Side-chain choices for an antibody against a Pirellulaceae BON domain protein

The target is a BON domain-containing protein from Pirellulaceae, possibly a single domain of it. The site is a largely helical surface with adjoining loops.

Target sequence: MNRNLQSIEFRVKSSLTRVGCVDLIVTDFGDGDVEIAGHVDSYNDRVLAITVTRALPGVRRITDSMRH

Starting antibody Fv: VH: EVQLVESGPALVKPTQTLTLTCSFSGFSLSDDPNVISWIRQPPGKALEWLALIIVNKDNRYITYSSSLKTRLTISKDTSKSQVVLTMTNMDPVDTATYYCARESGVSTYTGLPLDLWGRGTLVTVSS VL: QPVLTQPPSASGTPGQRVTISCSGSSSDVGAYDISWYQQVPGTAPKLLIYGNSERPSGVPDRFSGSKSATSASLAISGLQSEDEADYYCAATFSLDELIVVFGGGTKLTVL

Predicted structure:
Amino acid sequence: MNRNLQSIEFRVKSSLTRVGCVDLIVTDFGDGDVEIAGHVDSYNDRVLAITVTRALPGVRRITDSMRH
Amino acid sequence: EVQLVESGPALVKPTQTLTLTCSFSGFSLSDDPNVISWIRQPPGKALEWLALIIVNKDNRYITYSSSLKTRLTISKDTSKSQVVLTMTNMDPVDTATYYCARESGVSTYTGLPLDLWGRGTLVTVSS
Amino acid sequence: QPVLTQPPSASGTPGQRVTISCSGSSSDVGAYDISWYQQVPGTAPKLLIYGNSERPSGVPDRFSGSKSATSASLAISGLQSEDEADYYCAATFSLDELIVVFGGGTKLTVL
């Protein structure tokens, strides 16, 4: 699948799943504003989720709504 | 002023283990994540990424260059605001300037660019 | 493992426009943001362009970046003698794990 044609939500979710950050909900608000919500088991998972998301093209700002 | 400073030995003998320290000044490890990378550059040659660590006060995520993974260990020392790299079994081909560099978690820079670099430390490996 | 390919050298005369390419696969260059670093001889690299085309504060607007599906490009308009440096493209890839890849570097000579 051509990764350039996929939505920011899909690309972020796919990257999170690849690094073991499952059960997270990604919302694209447009203009690079992304929210990550859902359950994380540790602060390390929260840090990893934020960092992986910032690595994806088109992500400019992250709203962290994850719960521990 | 925010800085990264590399420190370590200028001369290492073949087979020895190199220990390098990246010290932060003007900021501390915060609740927001930082990505610290180690990069080296042999004289007159290209930049080579070695390892990264995602840090904050509570923890870490670590990755290594696949070609050097068996020789590298990266860790943090939160009590000293430092990241430490060790590289085992040094060889003359490992002679290079070693840099640490950061992308801060509060940065607006997309794609995790390395927006802050240390000035580098030259490590020479010879008998 | 992703690879970013740059020409080893480039040249121009003062006032000209020069471009430096950074090539890769569409799944790498097309999918990830490219950053550019300037390294003046004897100094550490400095971030020049991020997010394919964005300039950090303090970088003159004669430096610009662009990207297509398989190539990123750094352009320098109004070339000046102090632009003589090595230029590196790079990206952080989020594959099975985070890795950073640099291009091989381009030595820019100002004639």

H: and L: mark the antibody's heavy and light chains, and unprefixed residues belong to the target. Numbering runs sequentially along each chain. At the start, the heavy chain meets the helical residues Val47, Leu48, Thr51, Arg54 and Ala55, while the light chain reaches Arg18, Ala55, Leu56 and Pro57. All structures and binding effects here are computed predictions, not experimental findings.

1. Changing L:aspartate 33 to serine and L:serine 94 to lysine appears detrimental to predicted binding. L:Asp33 in CDR-L1 has no stable contact, while L:Ser94 in CDR-L3 rests against Ala55 and Leu56. A charged lysine may suit that nonpolar patch poorly, but the variant cannot be placed reliably and either substitution could be responsible. The starting design remains the running best.

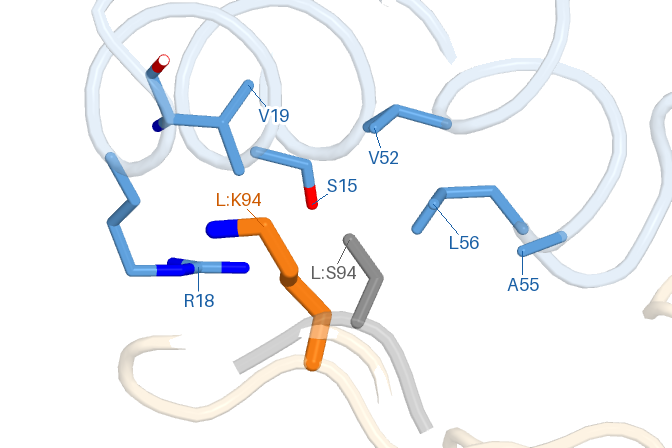
L:serine 94 to lysine, overlaid on the earlier pose near Ala55 and Leu56, with the old side chain gray, the new one orange and target residues blue. Here and below, any dashes link polar atoms that lie close in one sampled model; only those that persist from model to model count as bonds in the text.

2. With H:glycine 105 to tyrosine, the modelled complex stays about as strong as before. This CDR-H3 glycine only grazes Arg54, whereas tyrosine lies against Tyr43 and Val47, and L:Leu95 picks up Arg3. The added contacts bring no clear benefit, so glycine stays.

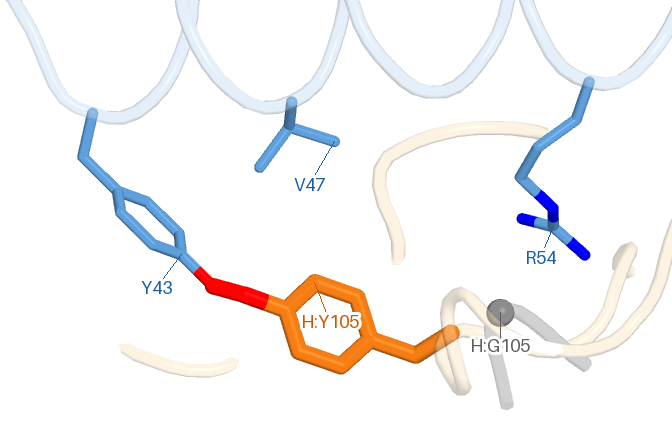
H:glycine 105 to tyrosine, with Tyr43, Val47 and Arg54.

3. Per the model, H:leucine 112 to valine probably lowers affinity for the target. The CDR-H3 leucine sits against Thr51, Arg54 and Ala55, and the variant has no dependable binding orientation. Valine is shorter and branches nearer the backbone, so it may fail to span that surface. Leucine is kept.

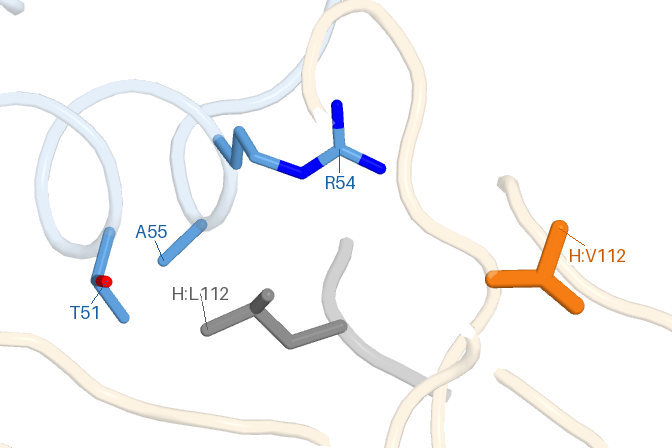
H:leucine 112 to valine, overlaid on the earlier pose beside Thr51, Arg54 and Ala55.

4. Changing H:glycine 105 to arginine and L:aspartate 96 to glutamate appears inconsequential for predicted binding. The arginine finds no lasting partner, and the CDR-L3 glutamate brushes Arg18 just as aspartate does. H:Ser104 gains a backbone hydrogen bond with Arg54, but neither longer side chain forms a salt bridge, and neither is carried forward.

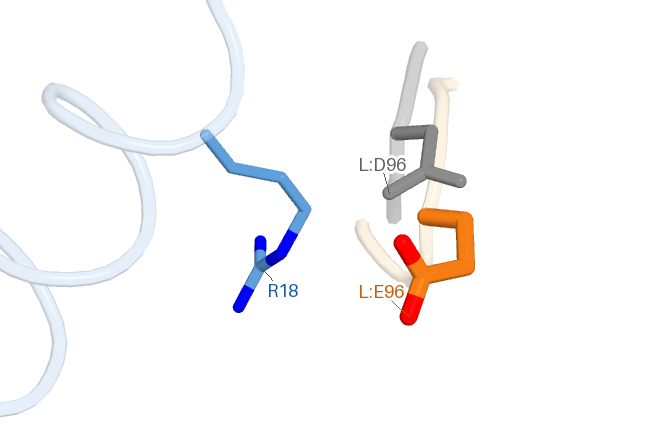
L:aspartate 96 to glutamate, with Arg18.

5. Owing to L:aspartate 33 to tyrosine, the complex is predicted to weaken. The aspartate has no persistent target contact and the variant's placement is uncertain, so contacts do not explain the loss. The running best is unchanged.

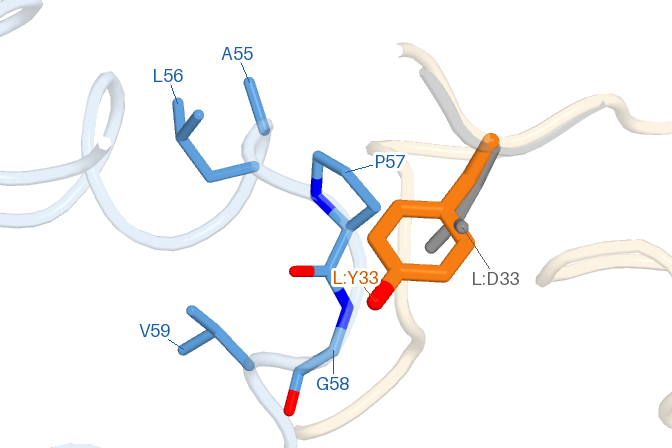
L:aspartate 33 to tyrosine, overlaid on the earlier pose beside Ala55 through Val59.

6. Per the model, H:arginine 60 to serine with H:leucine 112 to tryptophan probably lowers affinity. H:Arg60 in CDR-H2 has no steady partner, while H:Leu112 covers Thr51, Arg54 and Ala55. The variant lacks a convincing pose and is dropped. Alongside the valine result, this suggests a space suited to leucine, though the serine may contribute.

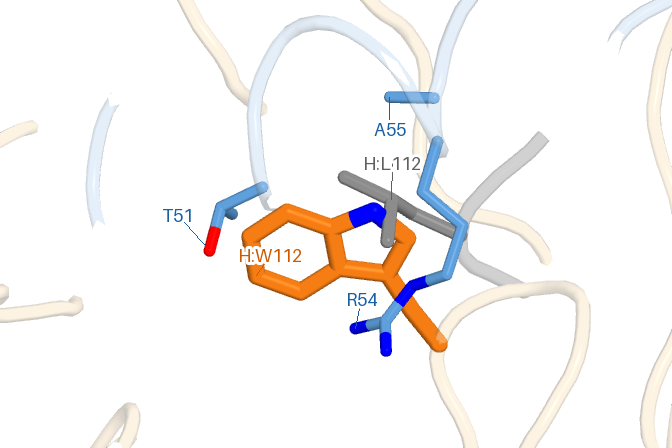
H:leucine 112 to tryptophan, with Thr51, Arg54 and Ala55.

7. Changing H:valine 35 to asparagine appears strongly beneficial to predicted binding. In CDR-H1, valine skims Thr51, and asparagine skims both Val47 and Thr51. So small a difference does not account for so large a gain, although an amide offers hydrogen bonding that valine cannot. This design becomes the running best.

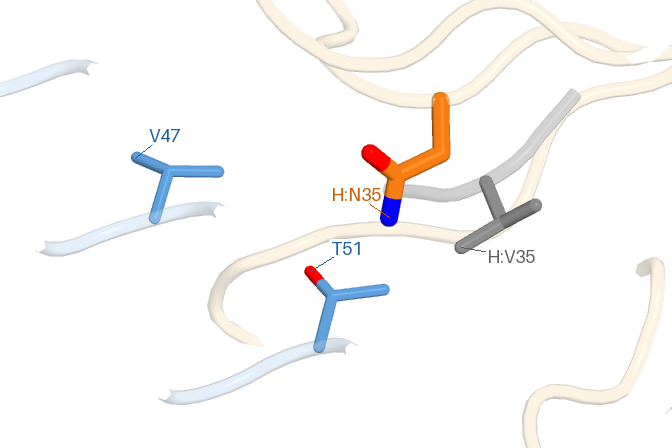
H:valine 35 to asparagine, with Val47 and Thr51.

8. Owing to H:tyrosine 109 to aspartate and L:alanine 31 to aspartate, the modelled complex weakens sharply. In the running best, H:Tyr109 in CDR-H3 makes a backbone hydrogen bond with Arg54, and L:Ala31 in CDR-L1 leans on Pro57. The variant cannot be positioned with confidence. Burying a carboxylate against proline could be costly, as could losing the aromatic ring. Both substitutions are discarded.

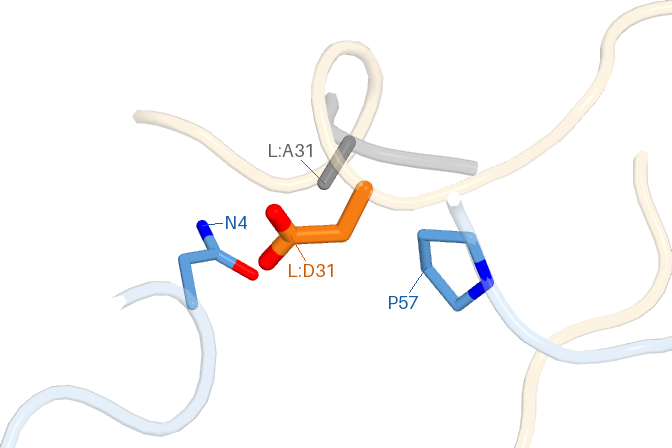
L:alanine 31 to aspartate, overlaid on the earlier pose near Asn4 and Pro57.

9. Per the model, H:tyrosine 109 to aspartate with H:glycine 111 to tyrosine probably lowers affinity greatly. Both original CDR-H3 residues hold Arg54 through backbone hydrogen bonds, and no reliable pose emerges once they are replaced. H:Asp109 is shared with the previous design, which makes it a suspect without isolating it. Neither change is kept.

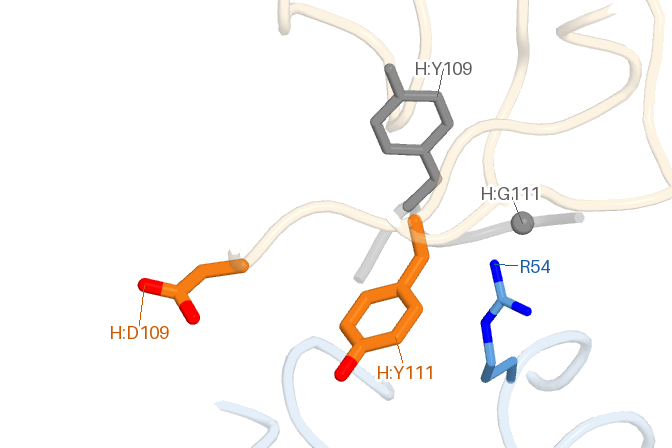
H:tyrosine 109 to aspartate and H:glycine 111 to tyrosine, overlaid on the earlier pose beside Arg54.

10. Changing H:tyrosine 61 to arginine and L:aspartate 96 to serine appears highly detrimental to predicted binding. H:Tyr61 in CDR-H2 covers Val19 and Leu48, while L:Asp96 lightly touches Arg3 and Arg18. The variant's pose is unresolved, but it plausibly suffers from putting charge on a hydrophobic patch, removing an acid near arginines, or both. The running best stands.

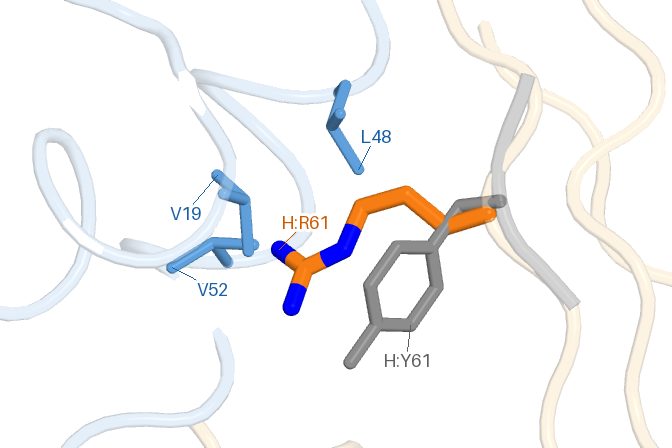
H:tyrosine 61 to arginine, overlaid on the earlier pose near Val19, Leu48 and Val52.

11. Owing to H:valine 55 to alanine and L:serine 94 to phenylalanine, the complex is predicted to strengthen. Where serine only grazes the target, phenylalanine settles against Ser15, Arg18, Val19, Val52 and Leu56, apparently filling a mostly nonpolar hollow. In CDR-H2, alanine just reaches Asn44, where valine has no stable contact. Its neighbours H:Asn56 and H:Lys57 gain backbone hydrogen bonds with Asn44, and H:Asn56 also meets Tyr43. Either substitution may help, and both enter the running best.

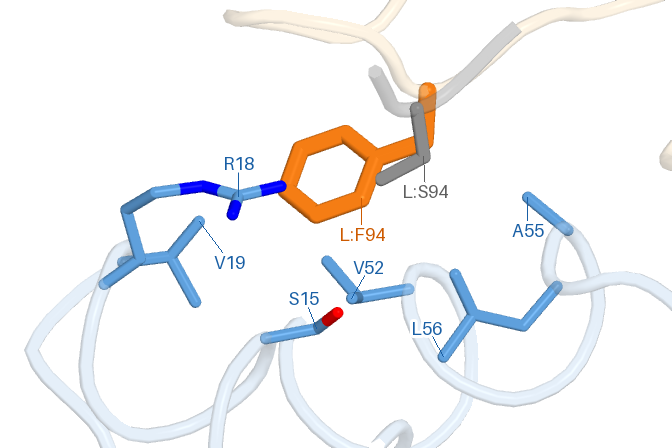
L:serine 94 to phenylalanine, with Ser15, Arg18, Val19, Val52, Ala55 and Leu56.

12. Per the model, L:phenylalanine 94 to leucine probably lowers affinity substantially. Of the ring's partners, leucine retains only Leu56. The heavy chain also loses the H:Asn56 contact with Tyr43 and the hydrogen bonds from H:Lys57 to Asn44 and H:Arg60 to the Val19 backbone. Hydrophobicity alone seems insufficient here, and the ring's size and shape likely matter. Phenylalanine stays.

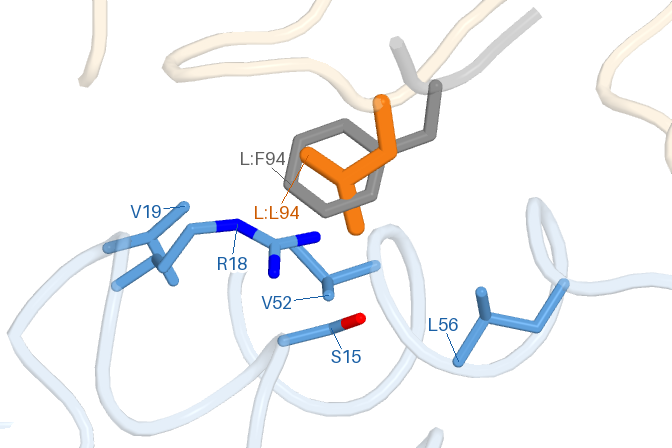
L:phenylalanine 94 to leucine, with Ser15, Arg18, Val19, Val52 and Leu56.

13. Changing H:isoleucine 54 to phenylalanine and H:glycine 111 to tyrosine appears beneficial to predicted binding. H:Phe54 in CDR-H2 keeps isoleucine's contacts with Leu48 and Thr51 and adds Val47. H:Tyr111 trades glycine's backbone hydrogen bond with Arg54 for packing against Ile50, Thr51 and Arg54. The pose shifts: H:Asn34, H:Asn35 and H:Ala55 now hydrogen bond with Asn44, while H:Asn34 leaves Val47, H:Asn35 loses a hydrogen bond to Thr51, and H:Asn56 leaves Tyr43. Broader aromatic coverage of the helix may explain the gain, though neither ring is tested alone. Both join the running best, so the result of design 9 does not rule out H:Tyr111 in another setting.

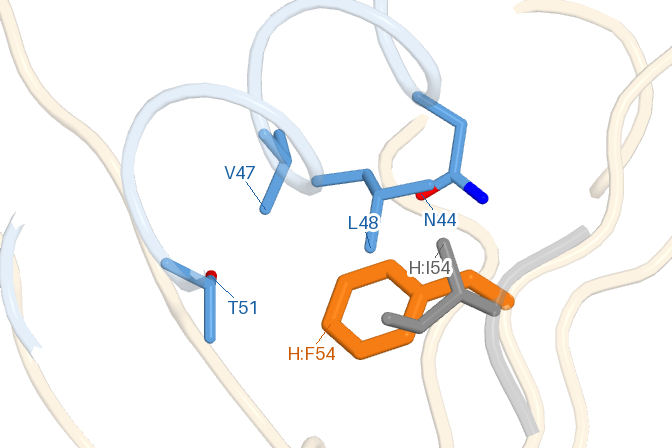
H:isoleucine 54 to phenylalanine near Asn44, Val47, Leu48 and Thr51, with the old binder overlaid on the new pose.

14. Owing to H:asparagine 56 to arginine and H:tyrosine 61 to leucine, the modelled complex weakens greatly. Arginine replaces a hydrogen bond to Asp45 with a salt bridge and also bonds to the Gly20 backbone. Leucine, however, scarcely reaches Val19 and Leu48, and H:Asn34, H:Asn35 and H:Ala55 lose their bonds with Asn44. The new salt bridge seems unable to offset these losses, and the pair is dropped.

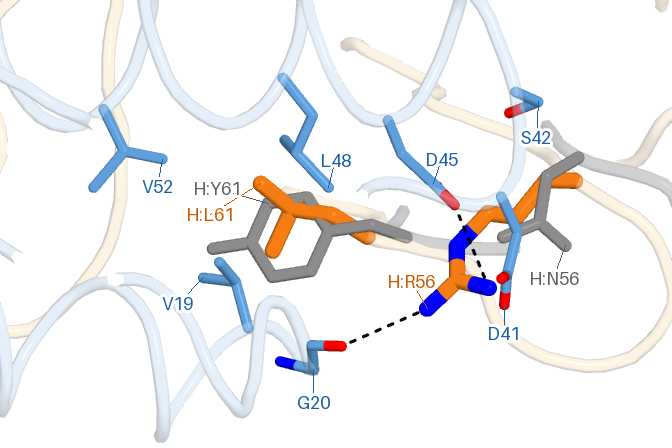
H:asparagine 56 to arginine and H:tyrosine 61 to leucine, with Val19, Gly20, Asp45 and Leu48.

15. Per the model, L:phenylalanine 93 to isoleucine probably lowers affinity. Either residue makes only glancing contact with Ala55, but the variant loses L:Thr92's packing against Ala55 and H:Asn34's backbone hydrogen bond with Asn44. The ring may act indirectly by supporting the shape of CDR-L3, and it is retained.

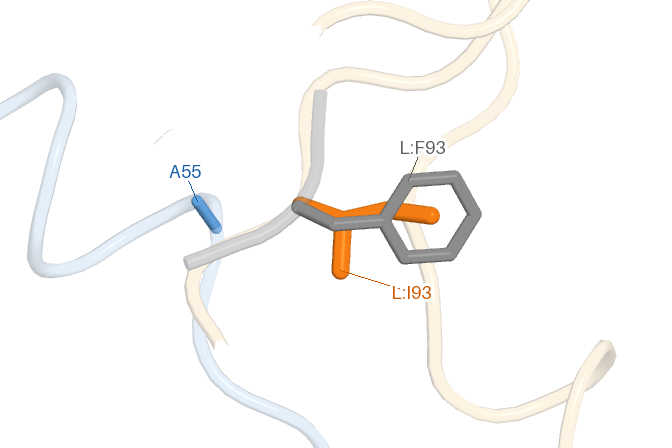
L:phenylalanine 93 to isoleucine, with Ala55.

16. Changing H:aspartate 32 to glutamate and H:proline 33 to aspartate appears strongly detrimental to predicted binding. Both original CDR-H1 residues brush Asn44, and H:Asp32 also grazes Tyr43. Afterwards, H:Glu32 skims only Asn44, H:Asp33 lies against Tyr43, and H:Ser104 loses its hydrogen bond to Thr51. Removing proline's rigidity or placing acids side by side may unsettle the loop. Neither substitution is adopted.

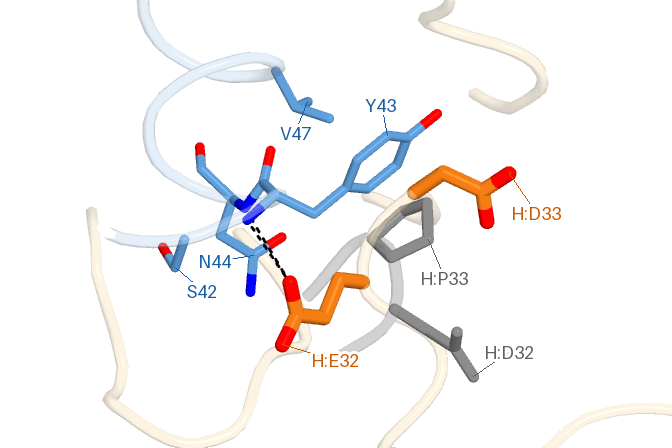
H:aspartate 32 to glutamate and H:proline 33 to aspartate, with Ser42, Tyr43, Asn44 and Val47.

17. Owing to H:aspartate 32 to serine and L:leucine 98 to tryptophan, the complex is expected to weaken severely. H:Asp32 touches Tyr43 and Asn44 only lightly, whereas L:Leu98 in CDR-L3 fits against Thr51 and Val52. Tryptophan may be too bulky there, but with paired changes and no trustworthy pose, that is tentative. The running best holds.

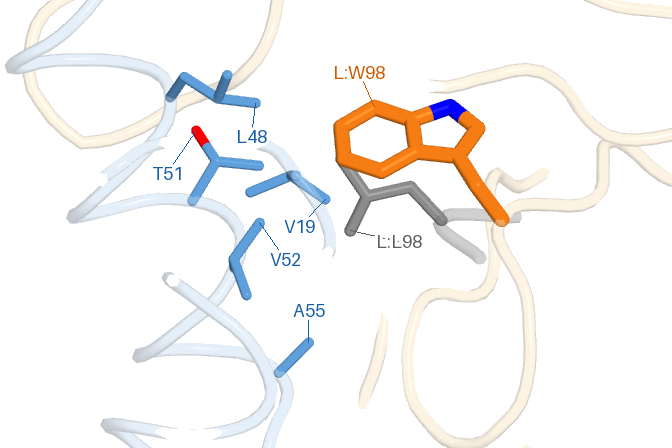
L:leucine 98 to tryptophan, with Val19, Leu48, Thr51, Val52 and Ala55.

18. Per the model, L:tyrosine 32 to asparagine with L:phenylalanine 93 to aspartate probably lowers affinity by a wide margin. L:Tyr32 in CDR-L1 lies across Ala55, Leu56 and Pro57, and L:Phe93 grazes Ala55. The variant has no well-defined placement. Small polar residues presumably cannot replace the rings' packing, and both are set aside.

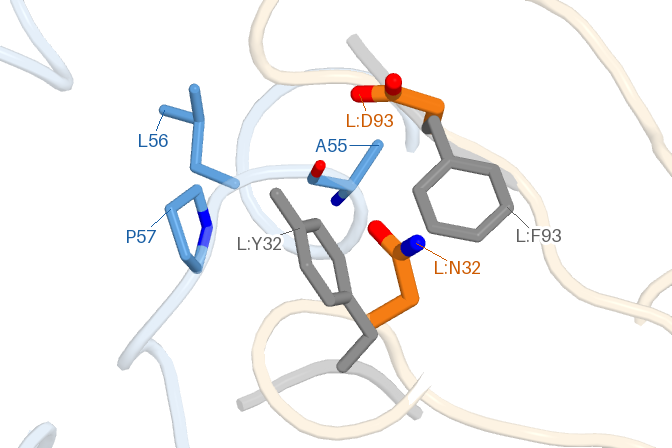
L:tyrosine 32 to asparagine and L:phenylalanine 93 to aspartate, overlaid on the earlier pose beside Ala55, Leu56 and Pro57.

The best overall is design 13, which has a confidently modelled interface and is predicted to bind far better than the start. It carries the new residues H:Asn35, H:Phe54, H:Ala55, H:Tyr111 and L:Phe94.

Final sequence: VH: EVQLVESGPALVKPTQTLTLTCSFSGFSLSDDPNNISWIRQPPGKALEWLALIFANKDNRYITYSSSLKTRLTISKDTSKSQVVLTMTNMDPVDTATYYCARESGVSTYTYLPLDLWGRGTLVTVSS VL: QPVLTQPPSASGTPGQRVTISCSGSSSDVGAYDISWYQQVPGTAPKLLIYGNSERPSGVPDRFSGSKSATSASLAISGLQSEDEADYYCAATFFLDELIVVFGGGTKLTVL

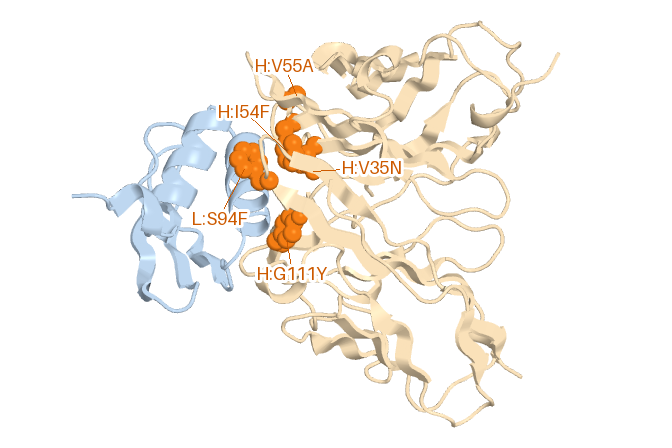
The whole final complex, with the target pale blue, the binder pale orange and side chains that differ from the start as orange spheres.

The predictions favor aromatic side chains over this target's nonpolar surface. H:Phe54 and H:Tyr111 cover the helix from Val47 to Arg54, H:Tyr61 spans Val19 and Leu48, and L:Tyr32 covers Ala55 through Pro57. The most direct evidence is for L:Phe94, against Val19, Val52 and Leu56. Leucine is preferred to the alternatives tried at H:112 and, less certainly, at L:98.

Around this core, the predictions favor compact polar residues. H:Asn35 hydrogen bonds with Asn44, supported by backbone bonds involving H:Asn34 and H:Ala55, while H:Asn56 pairs with Asp45 and H:Ser104 with Thr51. In the final model, L:Asp33 and L:Asp96 form salt bridges with Arg54 and Arg18, respectively.

The same predictions argue against shrinking the interface rings, placing charges on nonpolar patches, or giving up the Asn44 hydrogen bonds for a salt bridge. They also favor caution with residues that seem to do little, since replacing L:Asp33 or L:Phe93 lowers predicted binding even when they have little or no target contact.